The target is the copper chaperone PCu(A)C from an unclassified Candidatus Rokubacteria organism, possibly a single domain of it.

Target sequence: MTSAILRHKWMLVALAVFAAGSLPWPQLAWAPTAVEYIFDPVGLATGQTARVAVHNSTGEDALVVIAIKDAITGAILLKTEATIVGPGKGTTVDLPAVQLPAVQLPAVQRTEIIAILNVSSFSGAAINFRKLPFAISLQVVDDETGKTTAVGHCCGASIEPGPH

Starting nanobody, numbered sequentially along its chain: QVQLVESGGGLVQAGGTLKLSCAASGSTFDIVLMAWYRQAPGKQRELVASIFSNGTTYYADSVKGRFTISKDNAENTLYLRMNSLKPEDTAVYYCKAYKLRGVTIITYWGQGTQVTVSS

Computed backbone of the complex, before any changes:
Amino acid sequence: MTSAILRHKWMLVALAVFAAGSLPWPQLAWAPTAVEYIFDPVGLATGQTARVAVHNSTGEDALVVIAIKDAITGAILLKTEATIVGPGKGTTVDLPAVQLPAVQLPAVQRTEIIAILNVSSFSGAAINFRKLPFAISLQVVDDETGKTTAVGHCCGASIEPGPH
Amino acid sequence: QVQLVESGGGLVQAGGTLKLSCAASGSTFDIVLMAWYRQAPGKQRELVASIFSNGTTYYADSVKGRFTISKDNAENTLYLRMNSLKPEDTAVYYCKAYKLRGVTIITYWGQGTQVTVSS
Repeated sequence: MTSAILRHKWMLVALAVFAAGSLPWPQLAWAPTAVEYIFDPVGLATGQTARVAVHNSTGEDALVVIAIKDAITGAILLKTEATIVGPGKGTTVDLPAVQLPAVQLPAVQRTEIIAILNVSSFSGAAINFRKLPFAISLQVVDDETGKTTAVGHCCGASIEPGPH
Repeated sequence: QVQLVESGGGLVQAGGTLKLSCAASGSTFDIVLMAWYRQAPGKQRELVASIFSNGTTYYADSVKGRFTISKDNAENTLYLRMNSLKPEDTAVYYCKAYKLRGVTIITYWGQGTQVTVSS
């Protein structure tokens, strides 16, 4: 590494200290700007649809990205555009099994999937993601009957550090 | 991975104009949204304006019609043209970039630039 890179790192640290201020700093350290929620795997089979739903229970706008991956291969099966979800509002996304890019054998094909929900603060206000200010779900729905056949629970979270 | 450098802040009289710049460098190809935030002393940081990669823009009500956000994609530079400045616009202005790494949102902040509007 060159000395220019080392000086750049020192500059970033110094600026973070000056930008943090005194009393609000401990609160900002607990209020990250983005979090990733990872759901438990569920099976998605022919004739079923995976539905991810999110409801924003905060008082602020949030930026939301929803993805569904193949739990075994890691392939992205669906990824939404980044969208704003306002306070008290929600959004859903559906992945019908028929849209999966599998060249499958004649037997009933089943893909183990995980849903991933990424949420970021958008209004500039701090959101305490550790209090779970979003209601979120992953459901597997039978296309013919409309019945929920499985629910994938959210258990994993990855938190991006807050500003500075 | 992404560095943001703001410039263009300063002291200006009420009714004046400033143009802020934010140069983005590094791995910028997956930036999906850039925004300007501001924070006045003793107040919470607030969104001023944002621009999505598809060109869609948002403005806080307090700046609509006076401020214009734009982005030069070739230069990876975000701009904020501020017209008809008022003393309540006095704040540190921060550039922020939202990047997707795969499906994960990663955010980057600039160091901020001071804007002071005198009567």

Every structure and binding effect described here is a prediction from computation, not a measurement.

Trial 1 makes the substitution K96L in the binder's CDR3, and predicted affinity falls sharply. Lys96 only grazes the target's Thr33 and Ser121, yet with leucine the binder has no reliable placement on the target. Such faint contacts do not explain the loss, though the lysine may help support the loop. The starting design is retained.

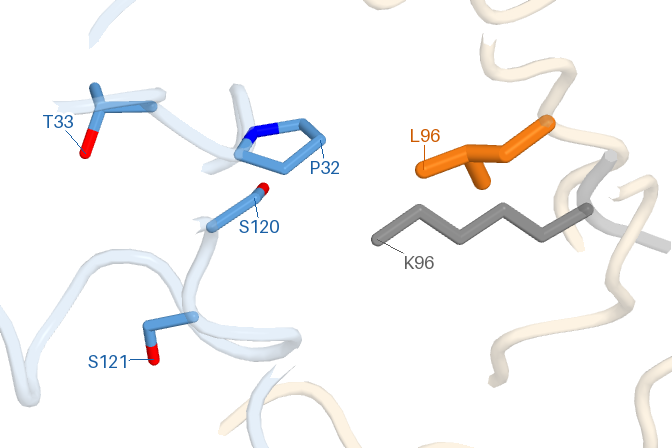
K96L near the target's Thr33 and Ser121, with the old side chain gray, the new one orange and target residues blue. Only one of the repeated predictions is pictured each time, with dashes for its possible hydrogen bonds; some don't hold up in repeat predictions, and the text doesn't count them.

Trial 2 introduces T104R, also in CDR3, and is expected to enhance affinity. Thr104 makes a hydrogen bond to the target's Glu36. As the binder shifts, Arg104 forms salt bridges with both Glu36 and Glu160 and a hydrogen bond to Ser158. A long, positively charged side chain appears well suited to this acidic patch. This becomes the best design so far.

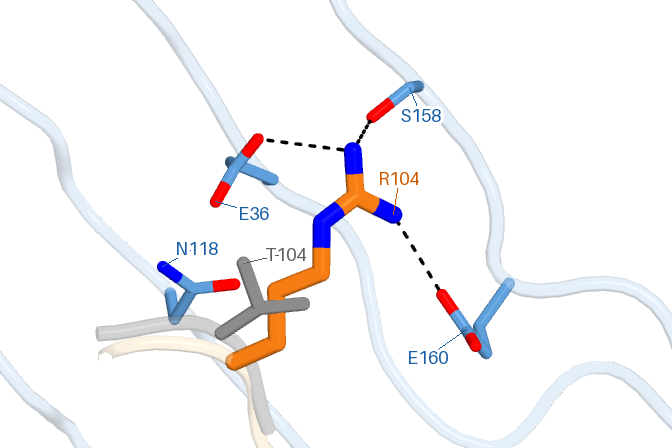
T104R with the target's Glu36, Ser158 and Glu160.

Trial 3 tests the neighboring CDR3 position with V103Y, which is far inferior by the score. Val103 rests against the target's Ala67 and Lys79, with a backbone hydrogen bond to Asn118. Tyrosine keeps these, reaches Ile76 and Ile116, and hydrogen-bonds to Lys69. However, the binder moves, and its framework residue Leu47 loses a backbone hydrogen bond to the target's Ser123. The bulky ring may gain local contacts at the expense of the overall fit, and Val103 stays.

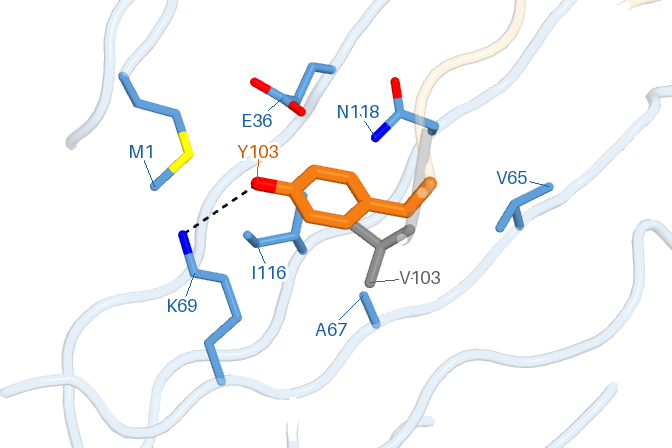
V103Y among the target's Ala67, Lys69, Ile116 and Asn118.

In trial 4, Y98E and I105S together are predicted to be very harmful. In the binder's CDR3, Tyr98 lies against the target's Leu63 and Phe122 and hydrogen-bonds to the backbone of Ser121, while Ile105 nestles among Ala34, Leu63, Val65, Asn118, Val119 and Ser120. After the change, no dependable complex emerges. Putting a charged and a small polar residue here probably removes essential hydrophobic packing, although their effects cannot be separated. Neither is kept.

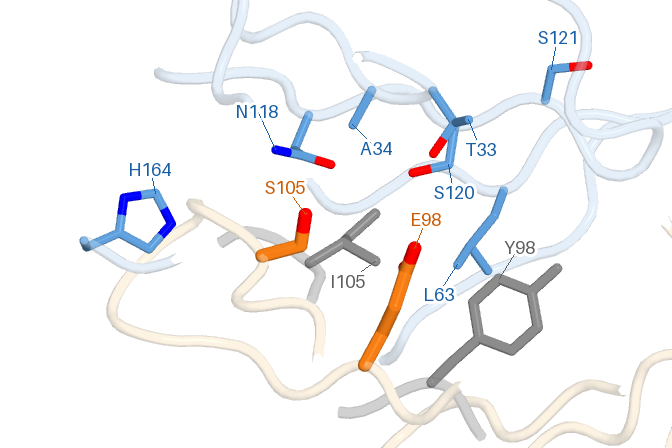
Y98E and I105S near the target's Ala34, Leu63, Asn118, Ser120 and Ser121.

With R104Y in trial 5, predicted affinity is much lower. Tyrosine still touches the target's Glu36 and Glu160 and hydrogen-bonds to Glu36, but the arginine's salt bridges and its bond to Ser158 are gone. The binder also shifts, so that the backbone hydrogen bond to the target's Asn118 comes from Ile105 instead of Val103. A neutral, rigid ring seems a poor replacement for a flexible cation, and Arg104 remains.

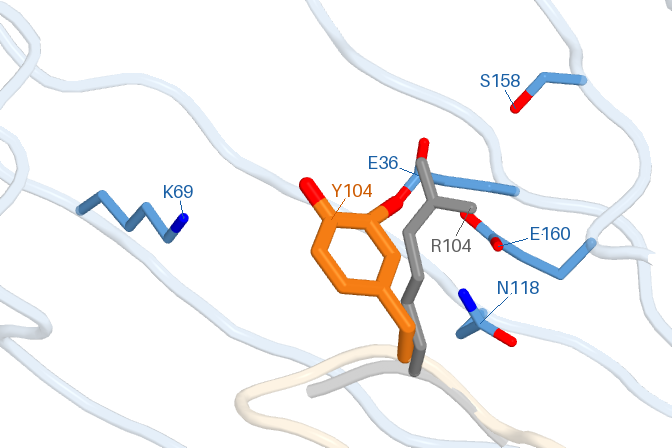
R104Y beside the target's Glu36, Ser158 and Glu160.

Trial 6 tries R104V, which is expected to reduce affinity. The binder shifts again, and valine merely brushes the target's Glu36 and Asn118. It has neither charge nor a polar group to offer the glutamates, which likely explains the decline. The smaller penalty than with tyrosine hints that bulk carries a cost of its own. Arginine is retained.

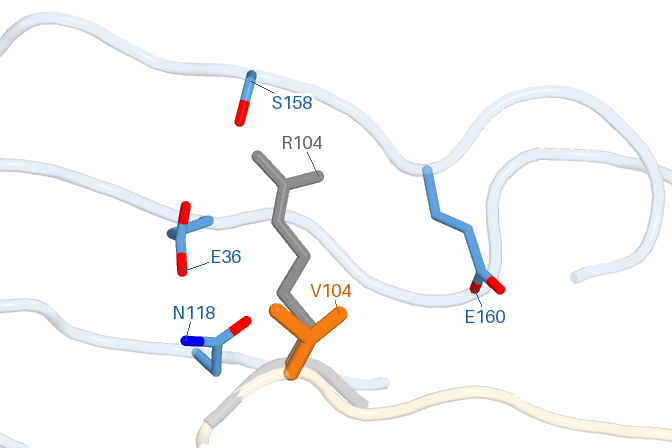
R104V near the target's Glu36, Asn118 and Glu160.

Trial 7 combines S50M in CDR2 with I106G in CDR3, and predicted affinity drops steeply. Met50 contacts the target's Phe122, as Ser50 does. Ile106 has no persistent contact, and Gly106 only skims Glu160. In the altered pose, the binder's Val103 gains contacts, but its Leu33, Tyr37 and Leu47 lose their respective links to the target's Phe122, Gly124 and Ser123. Methionine may crowd that target loop, or glycine may loosen CDR3. Both substitutions are discarded.

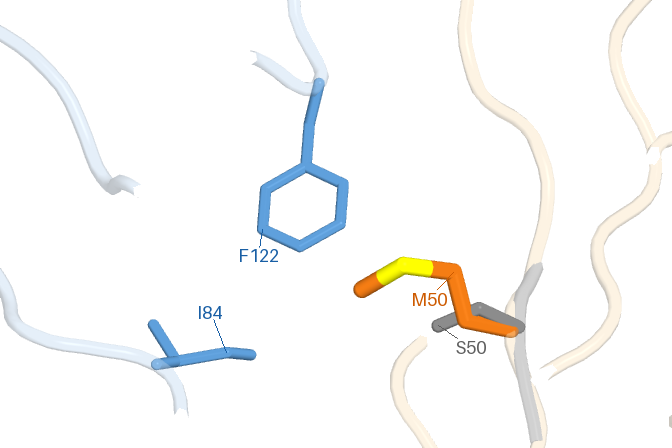
S50M with the target's Ile84 and Phe122, showing the old binder laid onto the new pose.

Trial 8 pairs F52K with Y58R in CDR2, and the result is inferior by the score. Phe52 covers the target's Leu63 and Ile84, whereas lysine keeps only Ile84 and adds a hydrogen bond to the backbone of Ala82. Tyr58 has no lasting contact at this stage, while arginine meets Ile84 and forms a salt bridge with Asp61. The binder repositions, losing contacts from Leu33 to the target's Leu63, Ser50 to Phe122, and Leu47 to Ser123. The new polar bonds apparently do not repay these losses, and the pair is dropped.

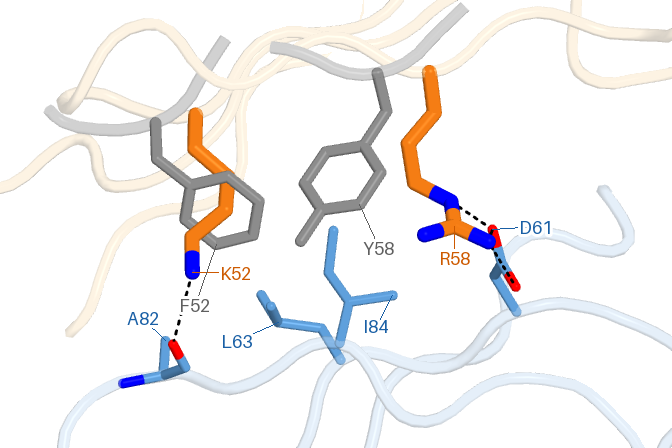
F52K and Y58R with the target's Asp61, Leu63, Ala82 and Ile84.

The substitution in trial 9 is I105V, and it is expected to reduce affinity greatly. Valine is just one methyl group smaller than isoleucine, yet the complex can no longer be placed with confidence. Ile105 sits against the target's Ala34, Leu63, Val65 and the stretch from Asn118 to Ser120, so this site probably needs to be filled precisely. Isoleucine stays.

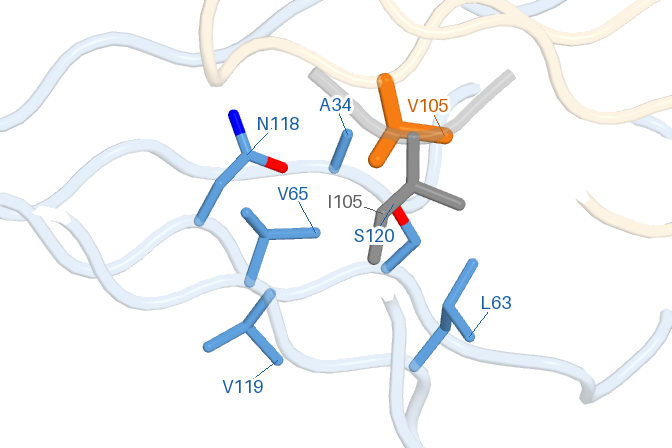
I105V among the target's Ala34, Leu63, Val65, Asn118, Val119 and Ser120.

Trial 10 joins Y58R to Y98F, and predicted affinity rises. Arg58 again supplies what Tyr58 lacks, a salt bridge with the target's Asp61 and contact with Ile84. Phe98 gives up the tyrosine's hydrogen bond to the Ser121 backbone, but holds on to Leu63 and Phe122 and adds Ser120. The ring therefore seems to matter more than its hydroxyl. Either substitution could account for the gain, and both enter the best design so far.

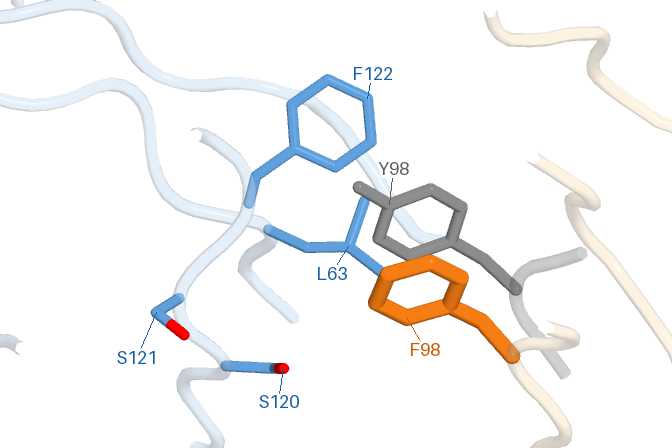
Y98F with the target's Leu63, Ser120, Ser121 and Phe122.

In trial 11, V103P proves superior by the score. Proline preserves the valine's contacts with the target's Ala67 and Lys79 and the backbone hydrogen bond to Asn118, but not the contact with Ile76. The binder also loses packing from Phe52 to Leu63 and from Arg104 to Glu36, along with a backbone hydrogen bond from Gly102 to Lys79. The contacts thus do not explain the gain. Possibly the compact ring stiffens CDR3 in a favorable shape. Pro103 is carried forward.

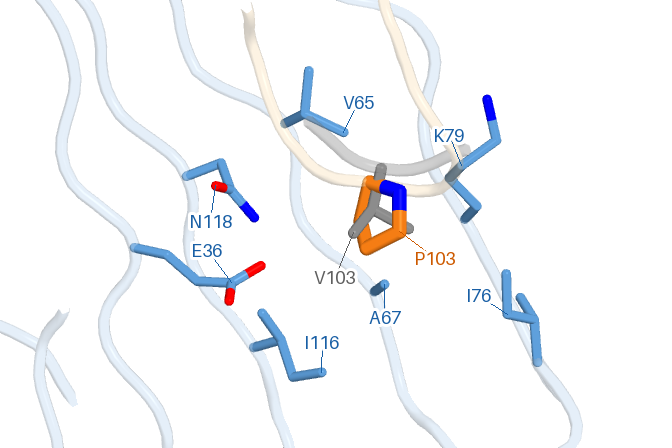
V103P near the target's Ala67, Ile76, Lys79 and Asn118.

Trial 12 makes I105L, for which predicted affinity is lower. Leucine retains the isoleucine's contacts with the target's Leu63, Val65, Asn118 and Val119 but loses Ser120. Contacts reappear from the binder's Phe52, Gly102 and Arg104 without making up the difference. Since leucine has the same volume and fares better than valine did, both size and branching appear to count. Ile105 is kept.

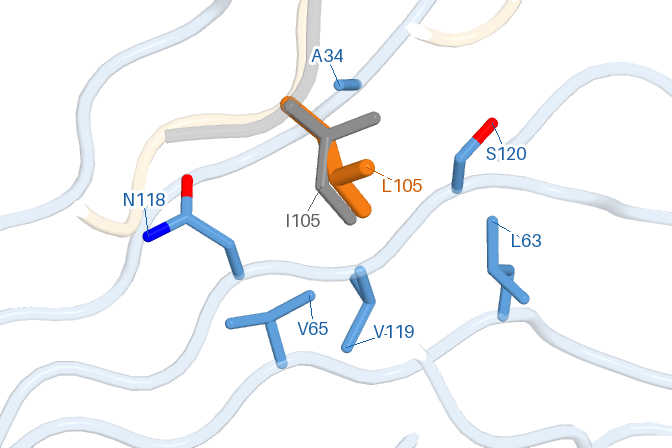
I105L among the target's Leu63, Val65, Asn118, Val119 and Ser120.

Trial 13 tests T107N in CDR3, which is predicted to be harmless, with no real gain. Thr107 touches and hydrogen-bonds to the target's Thr33, while asparagine bonds to Ser120 instead. One small polar residue seems about as good as the other, and the best design so far keeps threonine.

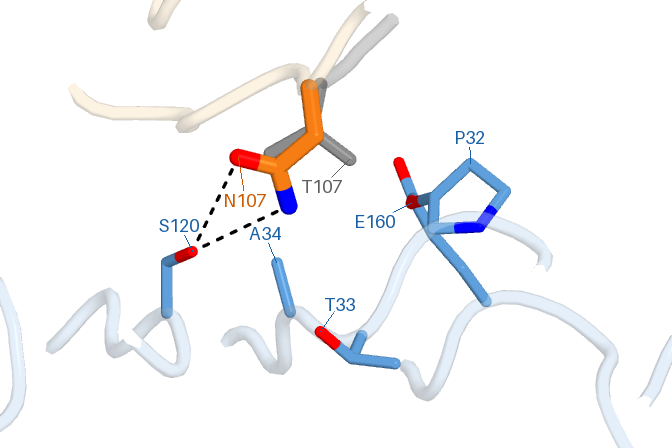
T107N near the target's Thr33 and Ser120.

With R58G in trial 14, predicted affinity is essentially unchanged. By now Arg58 only leans on the target's Ile84, without the Asp61 salt bridge, and glycine makes no persistent contact. The side chain looks dispensable here. That hints that Y98F drove the gain in trial 10, although it is never tested alone. Arg58 is left in place.

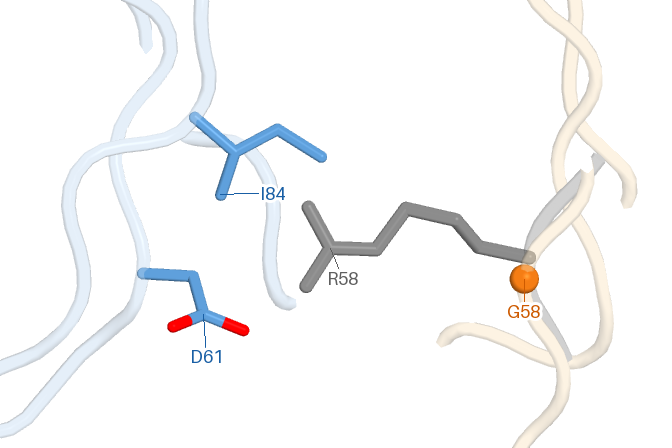
R58G near the target's Asp61 and Ile84.

Trial 15 combines G102Q and R104L in CDR3, and predicted affinity falls a long way. Gly102 lightly touches the target's Ile76 and Lys79, and glutamine lies more firmly against Lys79. Leucine, however, exchanges the arginine's salt bridge to Glu36 for glancing contact with Glu36 and Asn118. The decline agrees with the other neutral replacements of Arg104, though losing a flexible glycine could also contribute. Neither substitution is adopted.

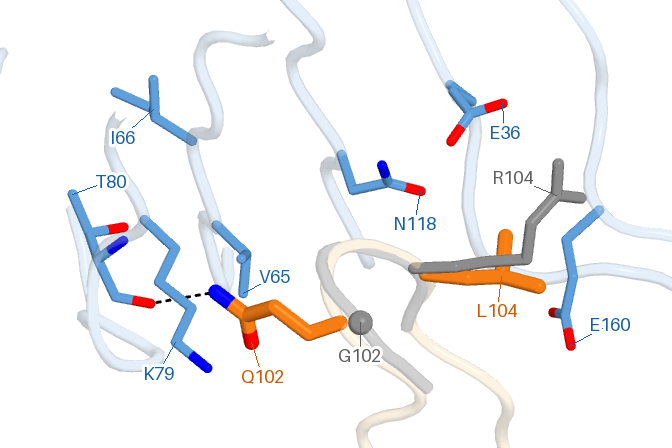
G102Q and R104L near the target's Glu36, Lys79, Asn118 and Glu160.

The best design overall comes from trial 11 and carries Y58R, Y98F, V103P and T104R. Its predicted affinity is much higher than that of the starting nanobody, and its interface is modelled with confidence.

Final sequence: QVQLVESGGGLVQAGGTLKLSCAASGSTFDIVLMAWYRQAPGKQRELVASIFSNGTTRYADSVKGRFTISKDNAENTLYLRMNSLKPEDTAVYYCKAFKLRGPRIITYWGQGTQVTVSS

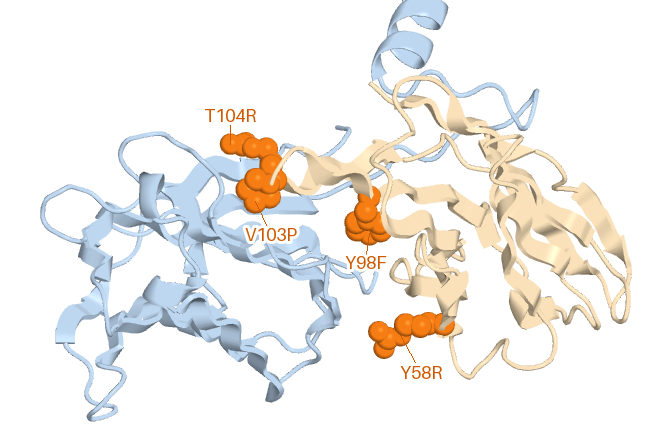
The whole final complex, with the target pale blue, the binder pale orange and side chains that differ from the start as orange spheres.

Against this target, the predictions favor a CDR3 with closely fitted hydrophobic residues beside a positive charge. Binder position 105 wants isoleucine against the target's Leu63, Val65 and Asn118 to Ser120, where even valine and leucine fall short. Position 104 is best as arginine facing Glu36, ahead of every neutral residue tried. Position 103 favors a compact side chain, especially proline, near Ala67 and Lys79, while bulky tyrosine should be avoided. At position 98, an aromatic ring on Leu63 and Phe122 appears suitable and needs no hydroxyl.

The predictions also favor keeping Lys96, despite its sparse contacts, and probably Phe52 against the target's Ile84. The binder's Leu33, Tyr37, Leu47 and Ser50 hold the target loop from Phe122 to Gly124, and substitutions that disturb this grip accompany lower predicted affinity even when they add contacts elsewhere. Positions 58 and 107 look more tolerant.